# Reading a nanobody interface with a RelE family toxin

The target is a type II toxin-antitoxin system RelE family toxin from Alphaproteobacteria, and the binder is a nanobody.

Target sequence: MSGELYGYAYSEAALKFLETAVPAKIRVQIKQRVEALTSNATPPGCKKLHAVTDGEHPVYRVRQGDYRILYSVRGNPHQIVILDIGHRKDIYR

Starting nanobody: DVQLVESGGGLVQPGGSLRLSCAASESLSGLGPMAWYRQGPGEQRELVAVITSGRTQLYADSVKGRFTISRDNAKNMVYLLMSNLRPEDTAVYYCNRLEGKPWGQGTQVTVSS

Folding the sequences together gives this model.
Amino acid sequence: MSGELYGYAYSEAALKFLETAVPAKIRVQIKQRVEALTSNATPPGCKKLHAVTDGEHPVYRVRQGDYRILYSVRGNPHQIVILDIGHRKDIYR
Amino acid sequence: DVQLVESGGGLVQPGGSLRLSCAASESLSGLGPMAWYRQGPGEQRELVAVITSGRTQLYADSVKGRFTISRDNAKNMVYLLMSNLRPEDTAVYYCNRLEGKPWGQGTQVTVSS
């Protein structure tokens, strides 16, 4: 199977959240989800955020369990940047 | 469970400025990216700006250079500073988590020429 291979990086805030606020078992699952983006930046279940960009770069979101992972896809060099990770919480008004 | 309450809207002239506030009932920590949306008369709700936990800001093209989203995690506040307002910015503005539900009452911004 051929496709573009991307590097990846976490923002400092996303990495801190992942290492300090996410249970170890789930942290492994999130890291695996992120690594999978390097071979398919727009996997099944991703959502493109058409309304906004990270500079000129498109922004997407994927889910892993109760967590949402916001990322941008860059193309010189080919890089996935994990912009934020957050837990799904209900908002009541 | 988190409550979010928008405020700071009002009537302004074109070219004017307003700062919208979004007060959260508990810590923003762990909620991930926060966002402002707006819905104009007869229009669908649209995403305007996003701020990540690390304060990276993302904007819709229609507001880039004019709007600034910010957050104060110590006060559990998210802000939208709107400058150089135009009549087309007239809308009810809503704060939420990115892709969050449900929606609050919002805060009305009216830019009249």

Numbering runs sequentially along each chain, without an antibody scheme. The site on the target spans strands bearing Arg61, Arg63, Arg68 and Asp84, a loop around Val52, and a helical stretch including Ile91. All structures and binding effects here are computed predictions, not measurements.

Each variant makes substitutions in the running best, initially the starting nanobody, and is compared with it.

## Variant 1

Problem: CDR2 receives tyrosine in place of Val50, glutamine in place of Gly54 and isoleucine in place of Leu58. Val50 and Leu58 pack against target Val52, while Gly54 grazes target Ala13. What follows?

Solution: The predicted loss is large. No reliable pose emerges, so no single substitution can be blamed.

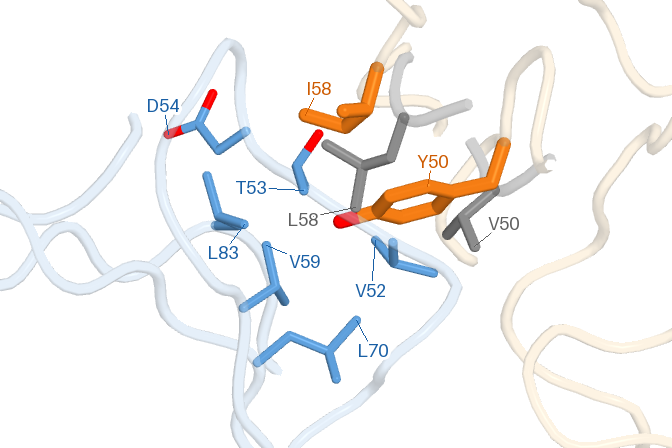
Isoleucine 58 and tyrosine 50 near target Val52 and Val59, with old side chains gray, new ones orange and target residues blue. Each close-up shows one of several predicted models, with close polar atoms joined by dashes; the description keeps to bonds found in a majority of the models.

## Variant 2

Problem: What comes of threonine in place of Gly32, lysine in place of Leu98 and proline in place of Gly100? The glycines skim the target, while Leu98 rests against target Leu49 and Leu70.

Solution: The variant is predicted to bind far worse, and its placement is uncertain. Lysine may suit that hydrophobic, arginine-flanked patch poorly.

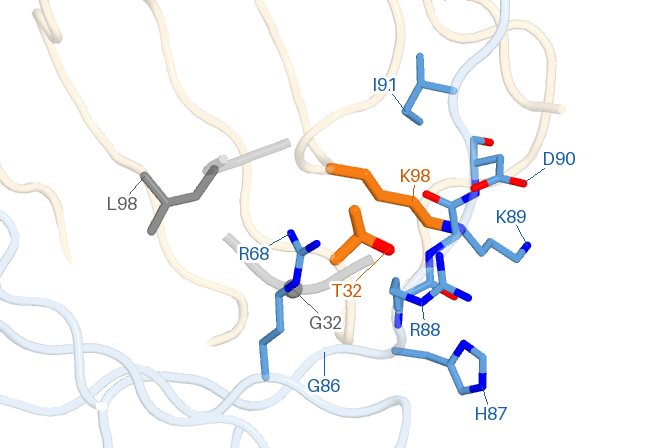
Lysine 98 and threonine 32, overlaid on the earlier pose, near target Arg68 and His87.

## Variant 3

Problem: Gly30 makes a backbone hydrogen bond with target His87, Leu58 covers target Val52 and Val59, and Tyr59 brushes the target's Val52 loop. How do threonine, arginine and leucine, respectively, fare in their place?

Solution: A much weaker binder is expected. Without a dependable pose, the cause stays open.

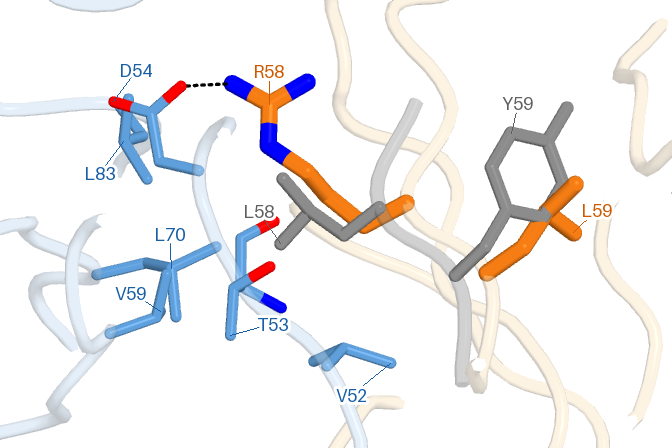
Arginine 58 and leucine 59 near target Val52 and Asp54.

## Variant 4

Problem: Consider glutamate in place of Gly32, valine in place of Lys101 and leucine in place of Pro102. Gly32 lies near target Asp84, and the other two contact target Ile91. What changes?

Solution: The predicted loss is large. The pose shifts, and none of the new residues holds a lasting contact. Glutamate may be too bulky or too acidic there.

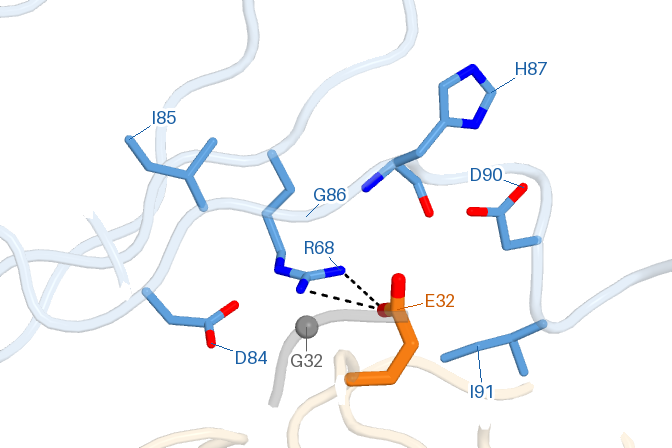
Glutamate 32 near target Asp84 and Gly86.

## Variant 5

Problem: This variant has arginine in place of Leu31, methionine in place of Leu98 and phenylalanine in place of Pro102. The originals pack against target Lys89, Leu49/Leu70 and Ile91, respectively. Better or worse?

Solution: It is predicted to bind worse. Arg31 forms a salt bridge with target Asp90 and Met98 preserves leucine's contacts, but binder residues 97 and 102 leave target Ile91, which may outweigh the new bridge.

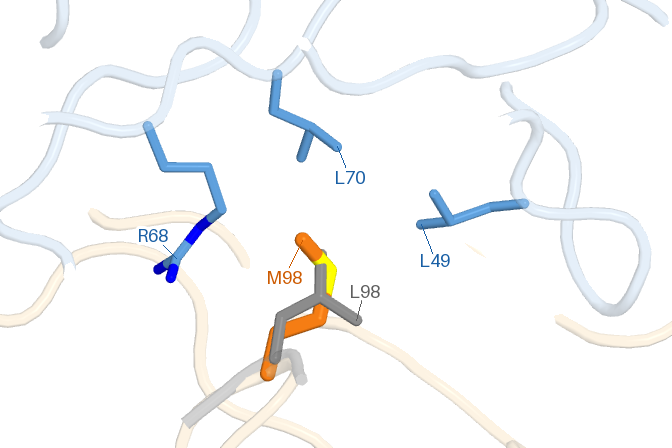
Methionine 98 with target Leu49, Arg68 and Leu70.

## Variant 6

Problem: Gly32 skims the target's Asp84 strand, and Pro33 packs against target Leu70 and Asp84. What happens with arginine in place of Gly32 and phenylalanine in place of Pro33?

Solution: The pair is predicted to destabilize the complex. Arg32 pairs with target Asp84 and Phe33 packs broadly, but the pose moves and the backbone bond to target His87 disappears. The added bulk probably displaces CDR1.

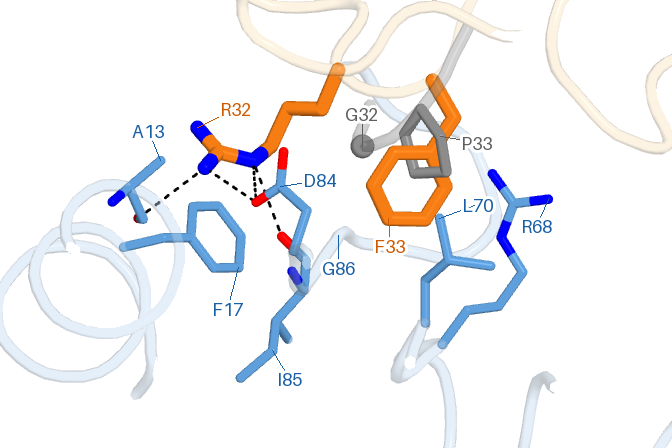
Arginine 32 and phenylalanine 33 with target Phe17, Leu70 and Asp84.

## Variant 7

Problem: What about glutamate in place of Gly54, beside target Ala13, and arginine in place of Pro102, which rests on target Ile91?

Solution: Predicted binding falls sharply. Glu54 packs against Ala13, but Arg102 only grazes target Tyr92, and contacts with target His87, Leu70 and Ile91 are lost. Either substitution could be unsettling the fit.

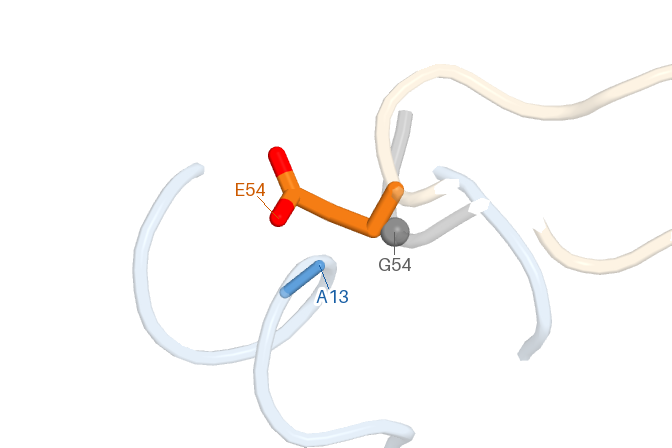
Glutamate 54 beside target Ala13.

## Variant 8

Problem: Leu31 leans on target Lys89, and Gly54 sits by target Ala13. What results from isoleucine in place of Leu31 and lysine in place of Gly54?

Solution: A large loss is predicted, with no trustworthy pose. Position 54 recurs among the large losses, hinting that it needs glycine's small size or flexibility.

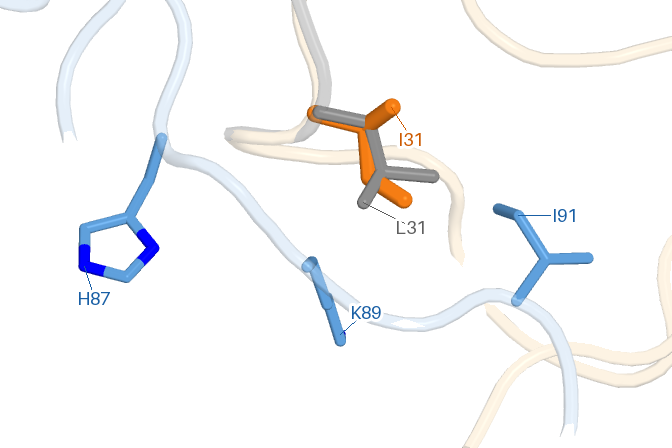
Isoleucine 31 near target His87, Lys89 and Ile91.

## Variant 9

Problem: Take serine in place of Pro33 and aspartate in place of Glu99. Pro33 contacts target Leu70 and Asp84, and Glu99 forms salt bridges with target Lys47 and Arg61. Does binding shift?

Solution: Predicted binding is about unchanged, and the running best stays. Ser33 hydrogen-bonds to Asp84, while Asp99 pairs with target Arg61 and Arg68. The new contacts seem to offset those given up.

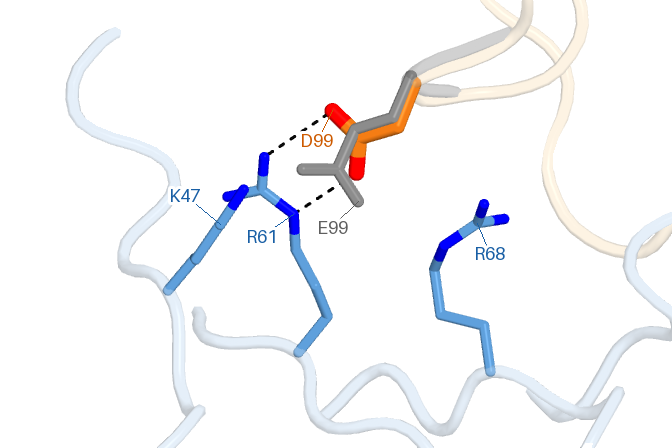
Aspartate 99 with target Lys47, Arg61 and Arg68.

## Variant 10

Problem: What is the effect of aspartate in place of Gly32, near target Asp84, and tyrosine in place of Glu99, the partner of target Lys47 and Arg61?

Solution: The variant is expected to be a far weaker binder, and no pose is convincing. Crowding at 32 and the missing charge at 99 are both plausible causes.

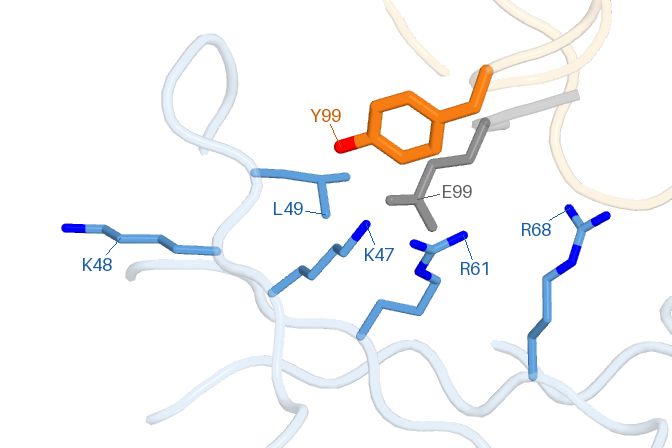
Tyrosine 99 near target Lys47, Arg61 and Arg68.

## Variant 11

Problem: Here the binder has isoleucine in place of Leu31, which touches target Lys89, and tyrosine in place of Leu98, which touches target Leu49 and Leu70. How does it compare?

Solution: It is predicted to bind worse. Ile31 merely brushes target His87, Tyr98 keeps Leu49 but loses Leu70, and Pro102 leaves target Ile91. Thinner packing may be responsible.

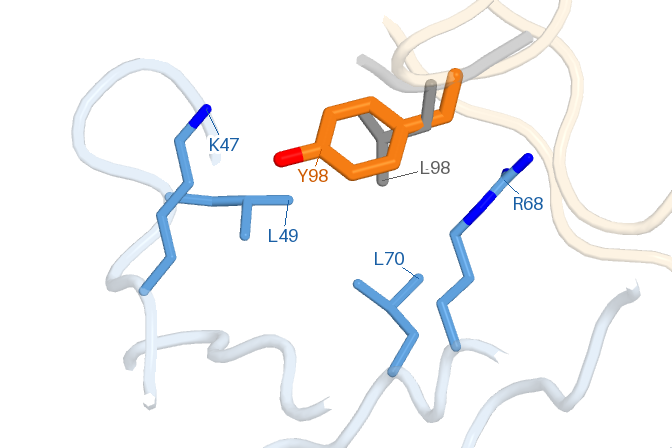
Tyrosine 98 with target Leu49, Arg68 and Leu70.

## Variant 12

Problem: Gly54 borders target Ala13, and Lys101 shares a backbone hydrogen bond with target Ile91. What do methionine in place of Gly54 and tyrosine in place of Lys101 do?

Solution: They are predicted to destabilize the complex greatly, leaving its pose unresolved. Losing glycine is again suspect, though Tyr101 may contribute.

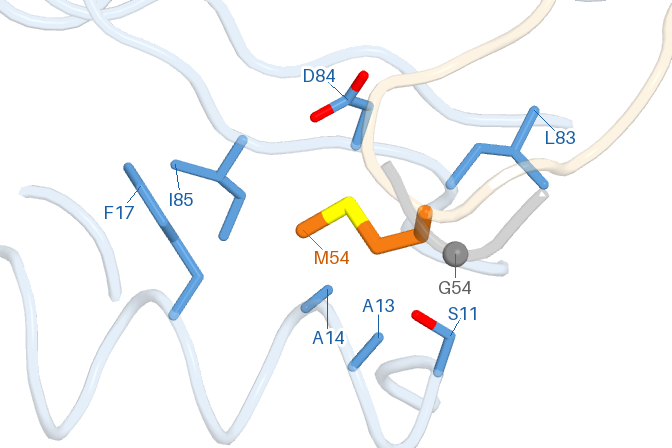
Methionine 54 near target Ala13 and Phe17.

## Variant 13

Problem: Leu58 packs against target Val52, Asp54 and Val59, and Glu99 pairs with target Lys47 and Arg61. What follows from tyrosine in place of Leu58 and aspartate in place of Glu99?

Solution: The result is a predicted loss. Asp99 keeps those salt bridges, while Tyr58 trades the valines for target Leu83. Since aspartate seemed tolerable in variant 9, tyrosine is the likelier cause.

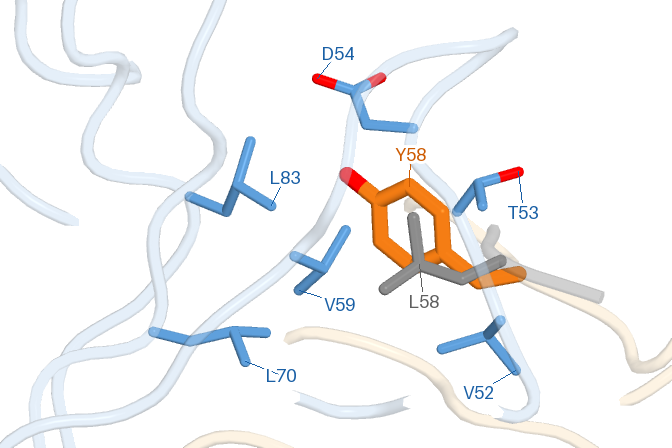
Tyrosine 58 with target Val52, Asp54, Val59 and Leu83.

## Variant 14

Problem: What comes of proline in place of Gly30, isoleucine in place of Leu31 and proline in place of Gly100? Gly30 bonds to the backbone of target His87, Leu31 touches target Lys89, and Gly100 grazes target Arg68.

Solution: The variant is predicted to bind better and becomes the running best. Pro30 keeps the His87 bond, Ile31 and Pro33 gain backbone bonds to Arg68, and Pro100 skims target Arg63. The prolines may stiffen the loops favorably, but credit cannot be divided: Ile31 and Pro100 both appeared in earlier predicted losses.

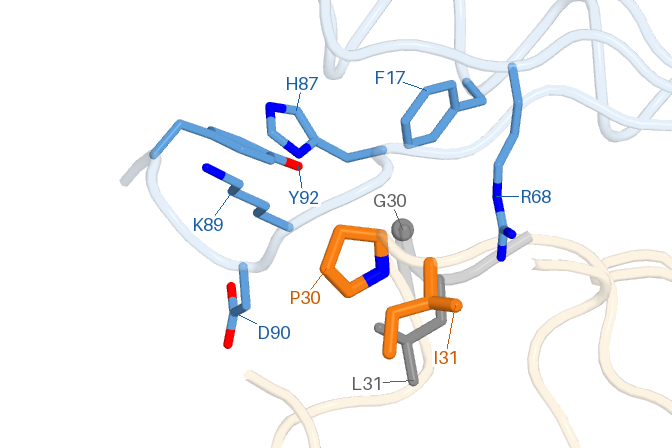
Proline 30 and isoleucine 31 with target Arg68 and His87.

## Variant 15

Problem: Pro30 and Ile31 now make backbone bonds to target His87 and Arg68, and Gly54 still borders target Ala13. How do glutamate, threonine and serine, respectively, do in their place?

Solution: A large loss is predicted. Both bonds survive and Thr31 adds side-chain bonding to Arg68, although Pro33 stops packing there. The contacts explain little; losing Pro30's rigidity or Gly54's freedom may matter.

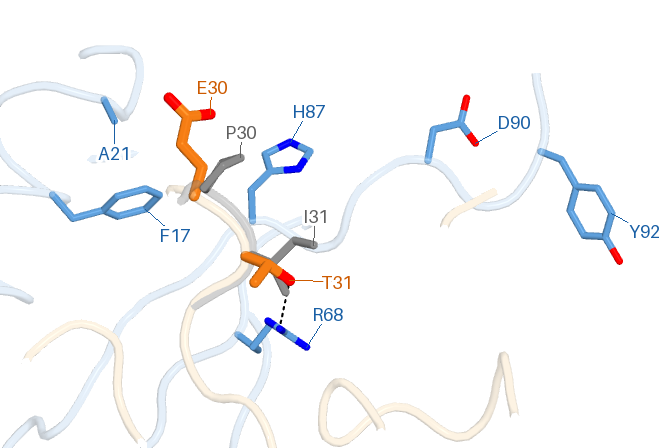
Glutamate 30 and threonine 31 with target Phe17, Arg68 and His87.

## Variant 16

Problem: Consider tyrosine in place of Ser27, valine in place of Ser29 and tryptophan in place of Arg97. The serines have little or no target contact. Arg97 bonds to the backbone of target His87 and Arg88 but sits near the like-charged target Arg68. What happens?

Solution: A weaker binder is expected. Tyr27 and Val29 find no stable partner. Trp97 packs against target Arg88 and Lys89, but Pro30 loses its His87 bond, perhaps because of the ring's bulk.

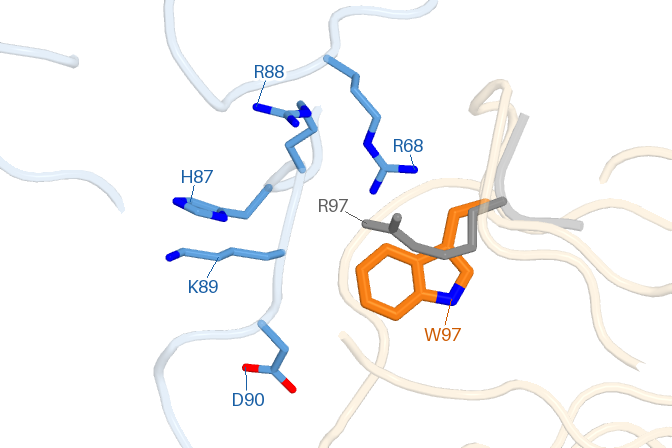
Tryptophan 97 with target Arg68, Arg88 and Lys89.

## Variant 17

Problem: Ile31 bonds to target Arg68, and Ser53 bonds to target Asp84 through both backbone and side chain. What does tyrosine in place of each do?

Solution: The variant is predicted to bind much worse. Tyr31 reaches target Phe17 but gives up Arg68, Tyr53 keeps only the backbone bond, and Pro30 releases target His87. The rings probably disrupt this close hydrogen bonding.

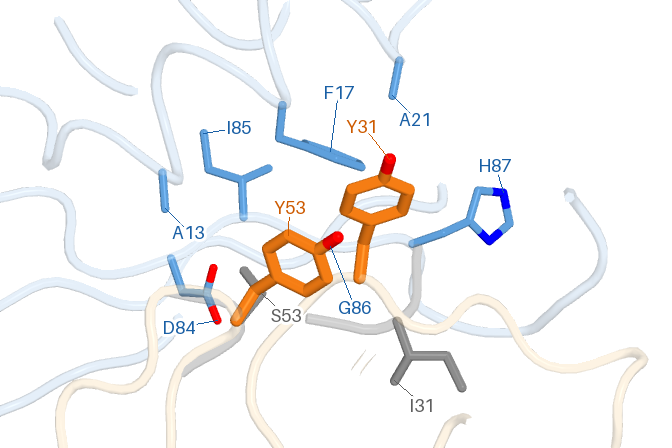
Tyrosines 31 and 53 with target Phe17, Asp84 and His87.

## Variant 18

Problem: Glu26 lies against the like-charged target Asp90, and Arg97 bonds to target backbone while lying near target Arg68. What results from arginine in place of Glu26 and valine in place of Arg97?

Solution: This is a predicted gain, and both substitutions join the running best. Arg26 bonds to the backbone of target Arg93. Val97 keeps a backbone bond to Arg68 and packs against target Ile91, as does binder Val2. Relieving charge repulsion probably helps, and compact valine seems to fit where tryptophan may crowd, though neither substitution is tested alone.

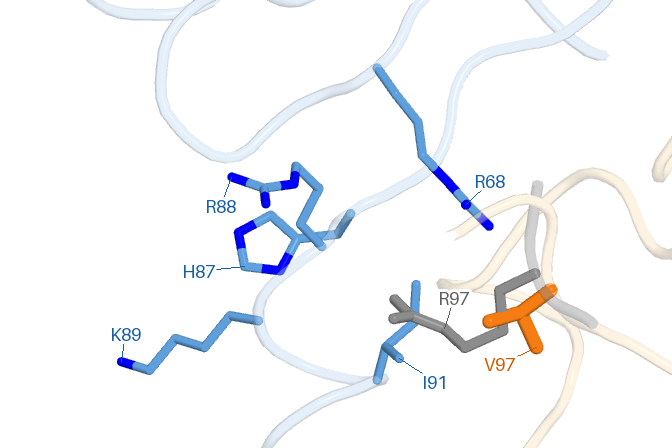
Valine 97 with target Arg68 and Ile91.

## Variant 19

Problem: Ile31 contacts target Arg68 and Ile91, while Glu99 now forms salt bridges with target Arg63, Arg68 and Arg88. What about leucine in place of Ile31 and arginine in place of Glu99?

Solution: The predicted loss is large. Leu31 moves to target Lys89, Arg99 lies against Arg63 and Arg68, and binder Val2 loses Ile91. Turning attraction into repulsion is the likeliest cause.

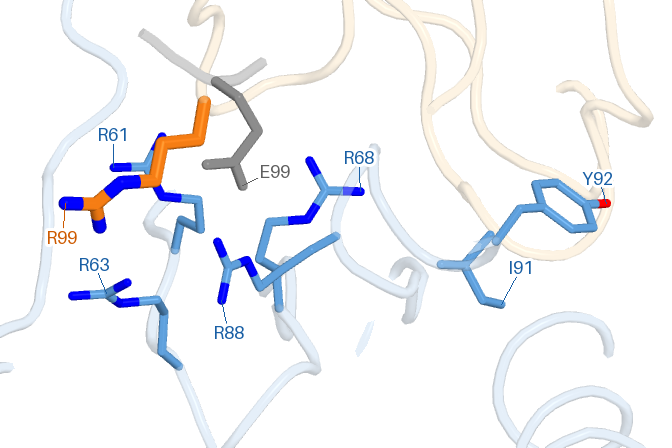
Arginine 99 among target Arg63, Arg68 and Arg88.

## The overall best

Variant 18 is the best design, carrying Arg26, Pro30, Ile31, Val97 and Pro100. It is predicted to bind far better than the start, with a confidently modeled interface.

Final sequence: DVQLVESGGGLVQPGGSLRLSCAASRSLSPIGPMAWYRQGPGEQRELVAVITSGRTQLYADSVKGRFTISRDNAKNMVYLLMSNLRPEDTAVYYCNVLEPKPWGQGTQVTVSS

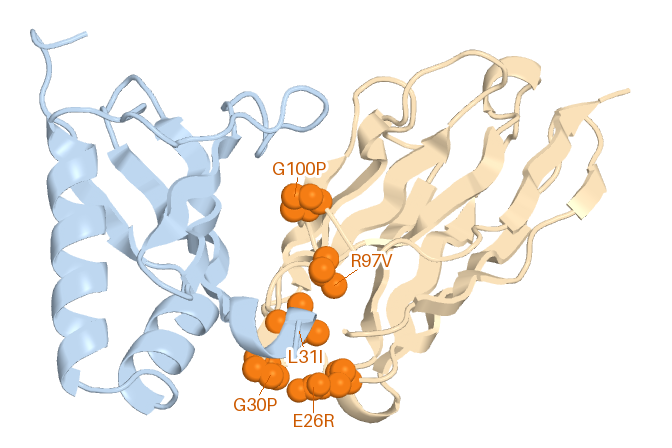
The final complex, with the target pale blue, the binder pale orange and side chains differing from the start as orange spheres.

## What this target wants

The predictions favor an acidic residue at binder position 99, facing the target's arginines, and compact hydrophobic residues at 2, 31 and 97 around target Ile91. They favor leucine at 58 against target Val52 and Val59, leucine at 98 against target Leu49, and serine at 53 bonding to target Asp84. Prolines at 30 and 100 belong to the favored combination, with CDR1 keeping its backbone bonds to target His87 and Arg68.

They disfavor like charges facing each other at 26, 97 and 99, and aromatic rings at 31, 53, 58, 97 and 98. Every variant replacing Gly32, Gly54 or Pro102 is a predicted loss, so these are best kept. Because substitutions always come in groups, each single-position preference remains an inference.